Researcher: How does a nanobody grip a site that mixes aromatic and aliphatic side chains with charged groups and exposed backbone? It has to cover the greasy surfaces without leaving polar groups stranded. The target is a DUF3558 domain-containing protein from Streptomyces, possibly a single domain of it.

Target sequence: MITALGMTSACGGSERGRDYSVPSNLCGTSVSSDDISPFLPAGESITVQKEDHLGTEICKVVVDKKLALTATQAWVAKGKTTAYFASGQTLKKISLSSDSGRYRYSENEGFGKVEGCVNEKRDQELYTALQFQTSENNDPDAMRRLITAYTAAVKGSGQCTTSTL

Starting nanobody: QVQLVESGGGLAQAGGSLRLSCAASGRTSSINAMAWFRQPPGKEREFVAAGNWLSGNTYYADSVKGRFTISRDNAKNTVYLQMNSLKPEDTAVYYCAASAIFLRDDPGGYAYWGQGTQVTVSS

Folding the sequences together gives this model.
């Protein structure tokens, strides 16, 4: 045998029965497939749908006609906090935080503030949310890593750019 | 686009009740939150109440908390504002607003607005 062996470790992954590819981006924002995989349900098909509203971009991930994930990028008035943003969005109580409150999360929902991403014309700052509707994840650190990475990817995206809004 | 149409405004006596409705039509599948704002005569528009369809979270201005209730039709295309214990200070044009996310009292985040309905409360 030559060298490295491929490994098919399913540690912490979905239980099984996924006949779809786990996405590596959410409507153009990069994510690690390994980071998002634990949150996605078993199923045969996946659809990713982008919706744009004034000041808000929503990416919906649907597995077998059921909403599995809502990823949100939203412009909110300056002077607010991640706690303020999260308190109106959460499906369950959010009790964990990191990075001095920049991130707020639970096992299956994460909220972040994109640092240094400001729309000067409208006096707004950009916030992120990842909310999994069907996930059975029990590891809040997985959510912390995911929302942190997603928020960083948003900072590097066209959403948080030099384009005037 | 989403269109919002308010109804249910009118004249009420102090201490009375009114129920406002806001019917949403168009691309409503993306609308997860709706709010009520009001503009009293000669004053700036102010926040009244907001609700999130997905979470059930609500938020009320202090001036109406305990008297007003925001709610939704089971059909999910109509939101209501039940206004009890009305006061002359509640006299205003009431506006329905809608958003893809729950923005509480931040009017700048609501993308869609209705035309308004007049509520007049006499003493």

Modeller: All structures and binding effects here come from computation, and none is measured. Numbering runs sequentially along each chain, without an antibody scheme. Each design is built on, and compared with, the best so far, the incumbent.

Researcher: The first design pairs Ser29Thr in CDR1 with Gly109Asp in CDR3. Ser29 hydrogen-bonds through its backbone to the target's Lys60, while Gly109 has no stable contact. What happens?

Modeller: The pair is predicted to be deleterious, and no reliable binding mode emerges. Branching at 29 or a charged side chain in place of flexible glycine could disturb a loop, but the two effects cannot be separated.

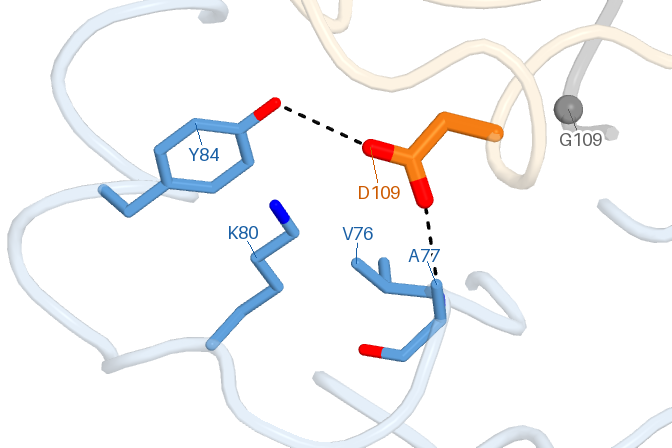
Gly109Asp near target Val76, Ala77, Lys80 and Tyr84, with the old side chain gray, the new one orange and target residues blue. Only one of the repeated predictions is pictured each time, with dashes for its possible hydrogen bonds; the text counts only contacts that most of the models share.

Researcher: What about Ile101Phe in CDR3? The isoleucine rests against the target's Phe85.

Modeller: It is predicted to be neutral, so Ile101 stays. The ring keeps Phe85 and also reaches the target's Thr72, Gln89 and Ala129. There seems to be room for it, but touching more residues brings no evident advantage.

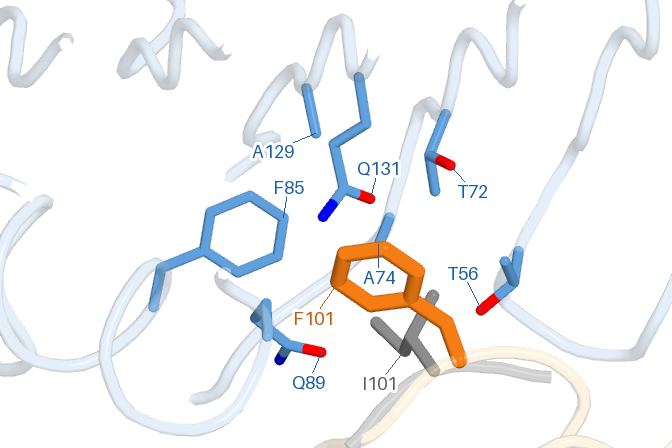
Ile101Phe with target Thr72, Phe85, Gln89 and Ala129.

Researcher: Tyr112 in CDR3 both hydrogen-bonds to the target's His53 and lies against it. How does Tyr112Ser fare?

Modeller: Predicted affinity decreases, and the nanobody's placement becomes uncertain. Serine keeps a hydroxyl, but probably lacks the reach and flat surface needed to engage the histidine.

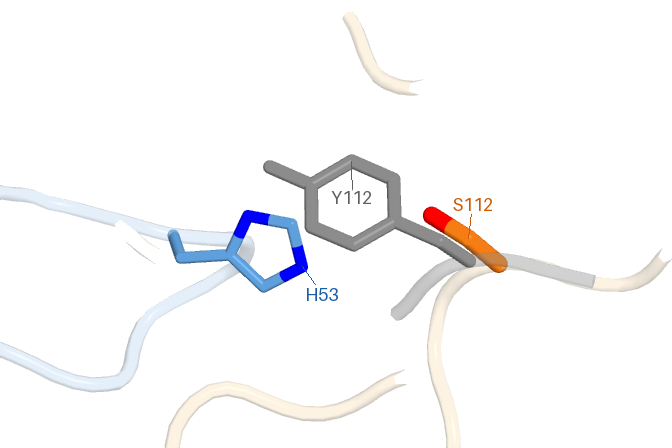
Tyr112Ser beside target His53.

Researcher: Ile31 in CDR1 only grazes that same histidine. What does Ile31Leu do?

Modeller: Predicted affinity increases, and this design becomes the incumbent. Leu31 packs against His53, although the binder's Ser29 and Leu103 lose backbone hydrogen bonds. Moving the branch one carbon outward may fit the same hydrophobic volume more closely to the ring.

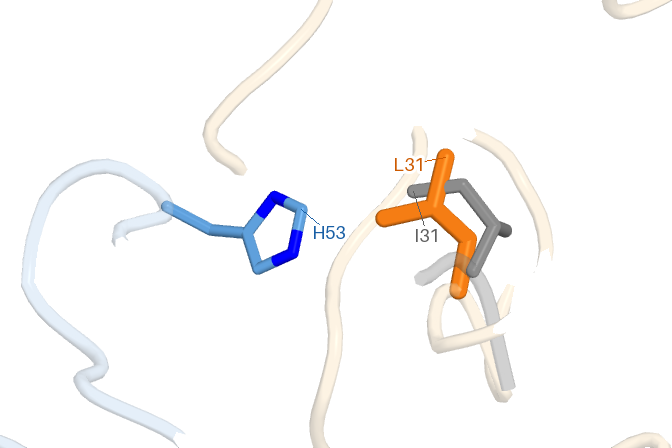
Ile31Leu beside target His53.

Researcher: Next is Arg104Phe in CDR3. The arginine leans on Tyr84 and hydrogen-bonds to Ser87, both in a target helix.

Modeller: The substitution is predicted to be neutral and is not kept. Phenylalanine gives up the hydrogen bond and packs against the target's Tyr84 and Gly88. That suggests covering the helix can compensate for losing the polar contact.

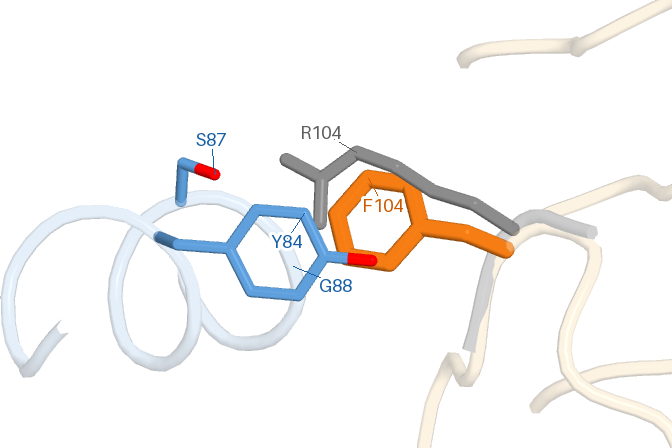
Arg104Phe with target Tyr84, Ser87 and Gly88.

Researcher: In the incumbent, Ser30 of CDR1 hydrogen-bonds to the target's Glu51 and Lys60. What comes of Ser30Arg?

Modeller: Predicted affinity decreases sharply, with no dependable bound arrangement. Arginine could in principle pair with the glutamate, but it also brings bulk and positive charge toward the lysine. A small neutral hydroxyl probably suits this mixed pair better.

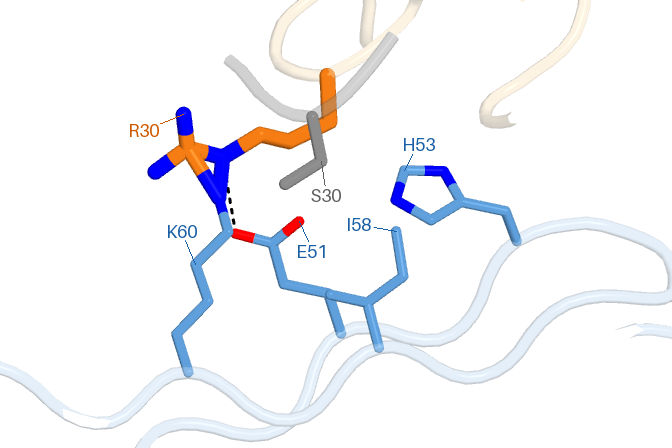
Ser30Arg near target Glu51, His53, Ile58 and Lys60.

Researcher: Ala100 in CDR3 sits against His53, Thr56 and Ile58 on the target's strands. And Ala100Val?

Modeller: This is predicted to be beneficial, so Val100 joins Leu31 in the incumbent. Valine touches the same residues, and its extra methyl groups probably fill the space between them better. Elsewhere, the binder's Leu54 now meets target Gln89 and Thr90, and its Leu103 meets target Val76.

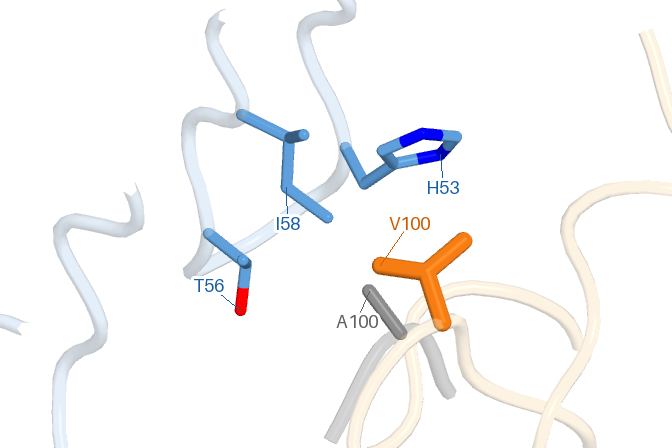
Ala100Val with target His53, Thr56 and Ile58.

Researcher: Arg104 still contacts the target's Tyr84 and Ser87. What does Arg104Gly do?

Modeller: It is predicted to be strongly deleterious. Glycine hardly reaches Tyr84, and the Ser87 bond is gone. Since phenylalanine is tolerated, the position seems to need a substantial side chain more than a charge. Glycine may also loosen the loop.

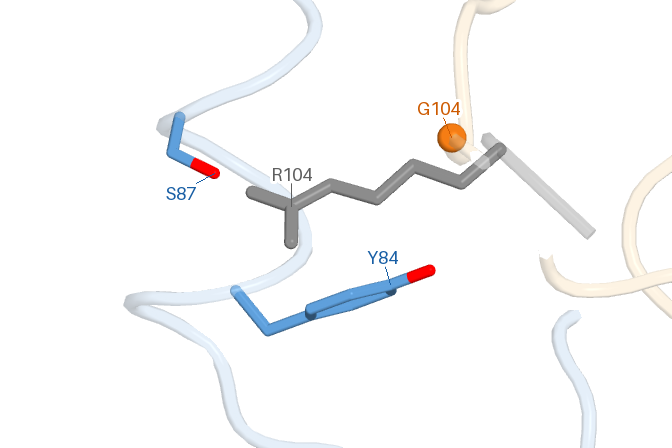
Arg104Gly with target Tyr84 and Ser87.

Researcher: Suppose Arg104Gly comes with Ser55Gly in CDR2, where the serine just brushes the target's Leu91.

Modeller: Again predicted affinity decreases steeply, and this time the complex has no trustworthy geometry. Arg104Gly alone gives a large drop, so this says little about position 55.

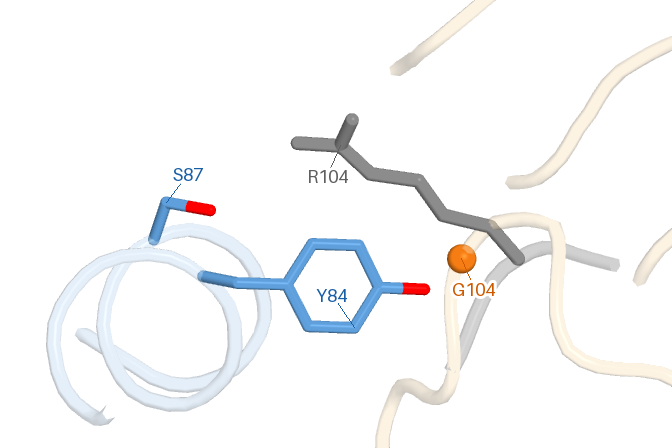
Arg104Gly, from the design that also carries Ser55Gly, with target Tyr84 and Ser87.

Researcher: Now Phe102Ala with Asp106Asn, both in CDR3. Phe102 lies on the target's Gly88 and hydrogen-bonds through its backbone to Gln89. Asp106 bonds to the backbone of target Ala77.

Modeller: Together they are predicted to be highly deleterious, leaving the binding mode unresolved. Alanine removes a broad packing surface, and asparagine is a weaker hydrogen-bond acceptor than aspartate. Either could be responsible.

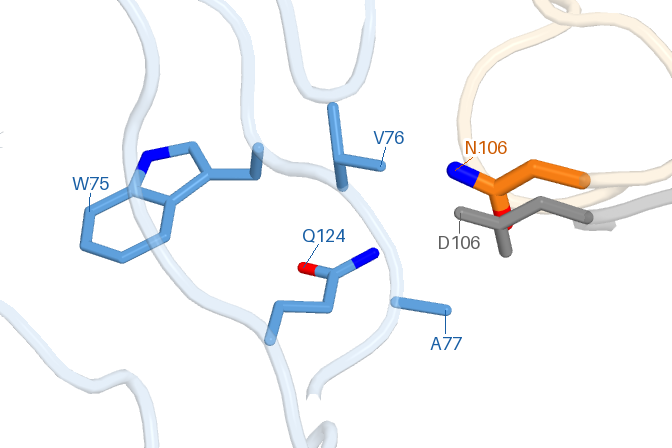
Asp106Asn, from the design that also carries Phe102Ala, near target Trp75, Val76, Ala77 and Gln124.

Researcher: The next design combines Asn32Tyr in CDR1 with Arg104Phe. Asn32 has no lasting target contact, and Arg104 engages the target's Tyr84 and Ser87.

Modeller: Predicted affinity increases, and both substitutions enter the incumbent. Tyr32 hydrogen-bonds to the target's Gln89, while Phe104 covers Tyr84, Ser87 and Gly88. The binder's Leu54 loses its hold on target Gln89 and Thr90. Tyrosine's longer reach is a plausible contributor, since Arg104Phe alone is neutral in an earlier background. Still, Asn32Tyr never appears alone, so the gain belongs to the pair.

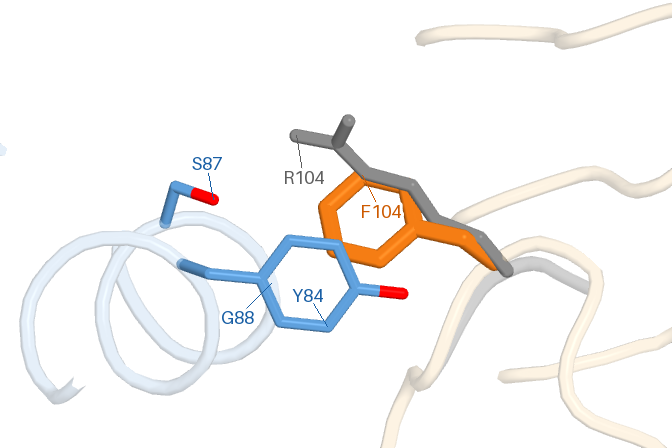
Arg104Phe, from the design that also carries Asn32Tyr, with target Tyr84, Ser87 and Gly88.

Researcher: Val100 packs against the target's His53, Thr56 and Ile58. How does Val100Pro compare?

Modeller: Proline is predicted to be deleterious. It touches the same residues, but Tyr32 loses its bond to target Gln89, and the binder's Ile101 and Leu103 lose contact with target Thr56 and Phe85, respectively. Its constrained backbone may reshape CDR3 and displace its neighbours.

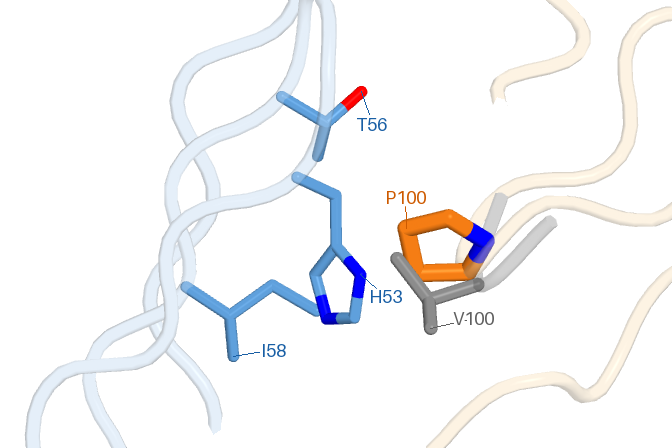
Val100Pro with target His53, Thr56 and Ile58.

Researcher: What about Phe102Met, replacing the ring that lies on target Gly88 and whose backbone bonds to Gln89?

Modeller: A large decrease in affinity is predicted. Methionine keeps both contacts, but the nanobody shifts, and Tyr32, Leu103 and Asp106 let go of the target's Gln89, Phe85 and Ala77, respectively. Glycine leaves a flat patch on a helix, and a rigid nonpolar ring may seat there better than a flexible chain.

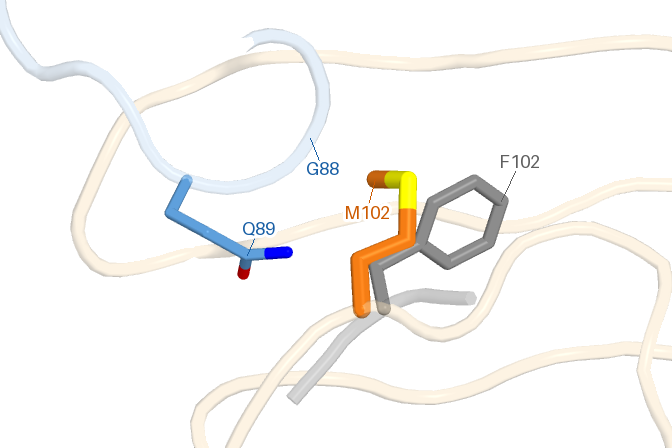
Phe102Met with target Gly88 and Gln89.

Researcher: Take Val100Ala with Phe102Asp. That changes the binder's contacts with both the His53, Thr56 and Ile58 patch and the Gly88 and Gln89 patch.

Modeller: The combination is predicted to be severely deleterious. Ala100 misses His53. Asp102 retains the contacts with Gly88 and Gln89, but the nanobody moves and Tyr32 loses its bond, while its Ser29 and Ser30 gain bonds to target Glu51. Reduced packing and the cost of stripping water from a carboxylate may both contribute.

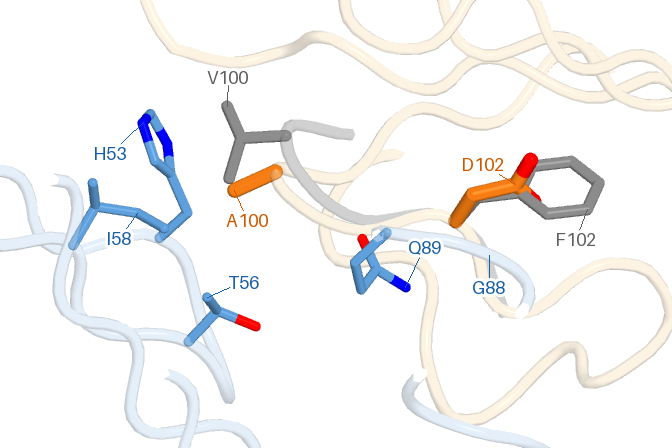
Val100Ala and Phe102Asp with target His53, Thr56, Ile58, Gly88 and Gln89.

Researcher: At the end of CDR3, Ala111 touches the target's His53 and Leu54, and Tyr112 packs and hydrogen-bonds with His53. What do Ala111Pro and Tyr112His do together?

Modeller: Predicted affinity decreases greatly. Pro111 keeps only Leu54, and His112 keeps the hydrogen bond without the packing. Neither now covers His53, which may explain the drop, though I cannot divide it between them.

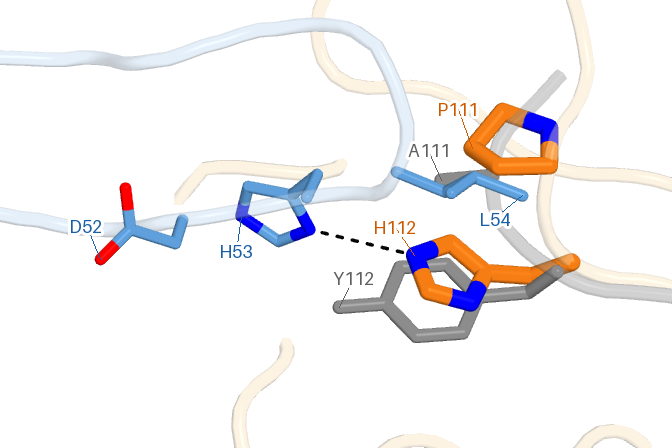
Ala111Pro and Tyr112His with target Asp52, His53 and Leu54.

Researcher: Back at the target's Gly88 and Gln89, how does Phe102His fare?

Modeller: It is predicted to be strongly deleterious. Histidine keeps the packing and the backbone bond, so the contacts do not explain the loss. Taken with methionine, it suggests that neither a ring nor hydrophobicity is enough alone, and that phenylalanine works by supplying both.

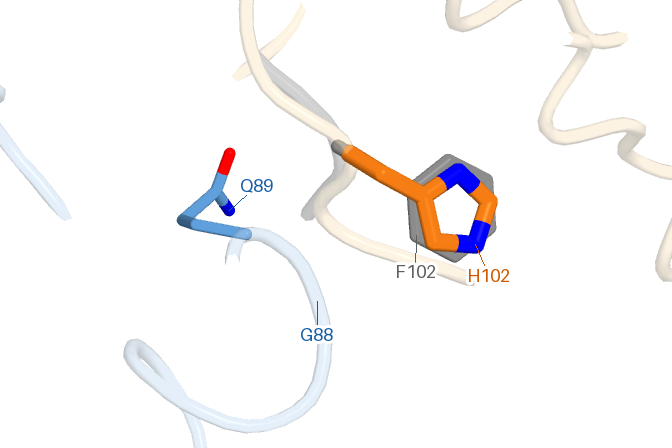
Phe102His with target Gly88 and Gln89.

Researcher: Consider Ser30Gly with Val100Ile. Ser30 now hydrogen-bonds to target Lys60, and Val100 sits against target His53, Thr56 and Ile58.

Modeller: For this pair, predicted affinity decreases. Gly30 makes no persistent contact, while Ile100 touches the same residues as valine. The lost hydrogen bond or crowding by isoleucine could be the cause, and neither is isolated.

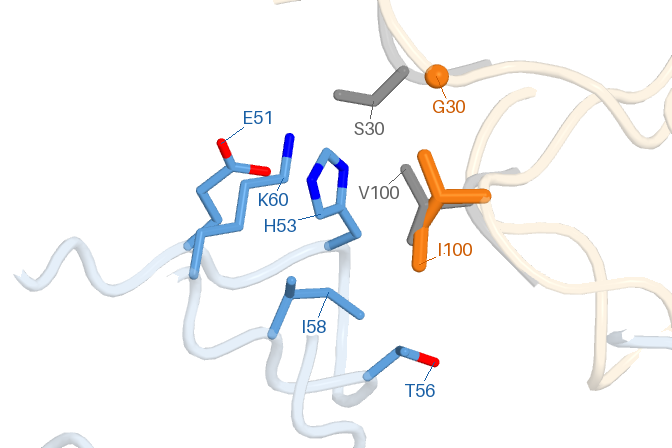
Ser30Gly and Val100Ile with target Glu51, His53, Thr56, Ile58 and Lys60.

Researcher: And Ser30Lys, replacing that same hydrogen-bond partner of target Lys60?

Modeller: The substitution is predicted to be very deleterious. It puts a positive charge close to Lys60, so repulsion is the likely reason, consistent with the arginine result.

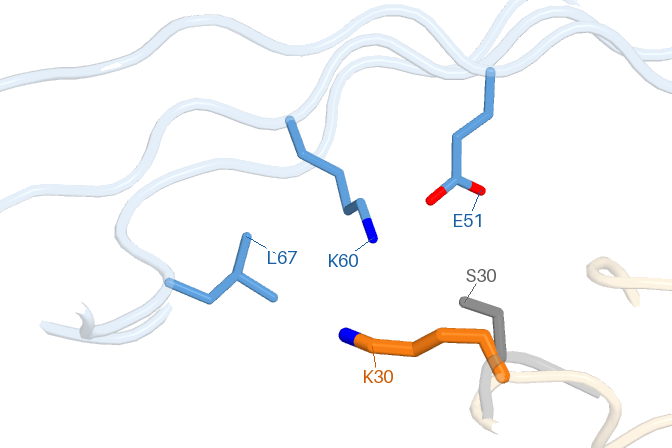
Ser30Lys near target Glu51, Lys60 and Leu67.

Researcher: Which design comes out best overall?

Modeller: The one carrying Ile31Leu, Asn32Tyr, Ala100Val and Arg104Phe. Its predicted affinity is far higher than that of the starting nanobody, and its interface is modelled with confidence.

Final nanobody: QVQLVESGGGLAQAGGSLRLSCAASGRTSSLYAMAWFRQPPGKEREFVAAGNWLSGNTYYADSVKGRFTISRDNAKNTVYLQMNSLKPEDTAVYYCAASVIFLFDDPGGYAYWGQGTQVTVSS

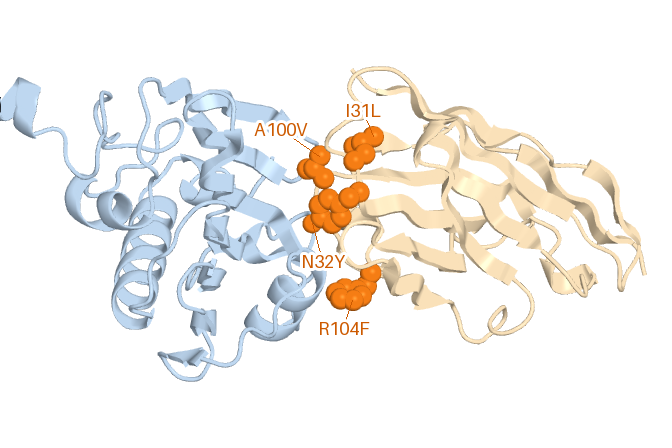
The final complex, with the target pale blue, the binder pale orange and side chains that differ from the start as orange spheres.

Researcher: So what does this target want from a binder?

Modeller: The predictions favor nonpolar cover over two neighbouring surfaces, mostly from CDR3. On the target's strands, His53, Thr56 and Ile58 suit a compact branched valine at binder position 100, with Ala111 and Tyr112 enclosing the histidine. Leucine is preferred to isoleucine at 31, although its own contact is not evident in the final complex.

On the target's helix, they favor phenylalanine at 102 over Gly88, a large side chain at 104 against Tyr84, and Leu103 against Phe85. Polar contacts complete the interface: the binder's Ser30 bonds to target Lys60, Tyr32 to Gln89, and Asn52 and Asp106 to the backbones of Gly88 and Ala77. None of these bonds has its contribution isolated.

The predictions argue against positive charge at 30, proline at 100, glycine at 104, serine at 112, and a flexible or polar replacement for Phe102.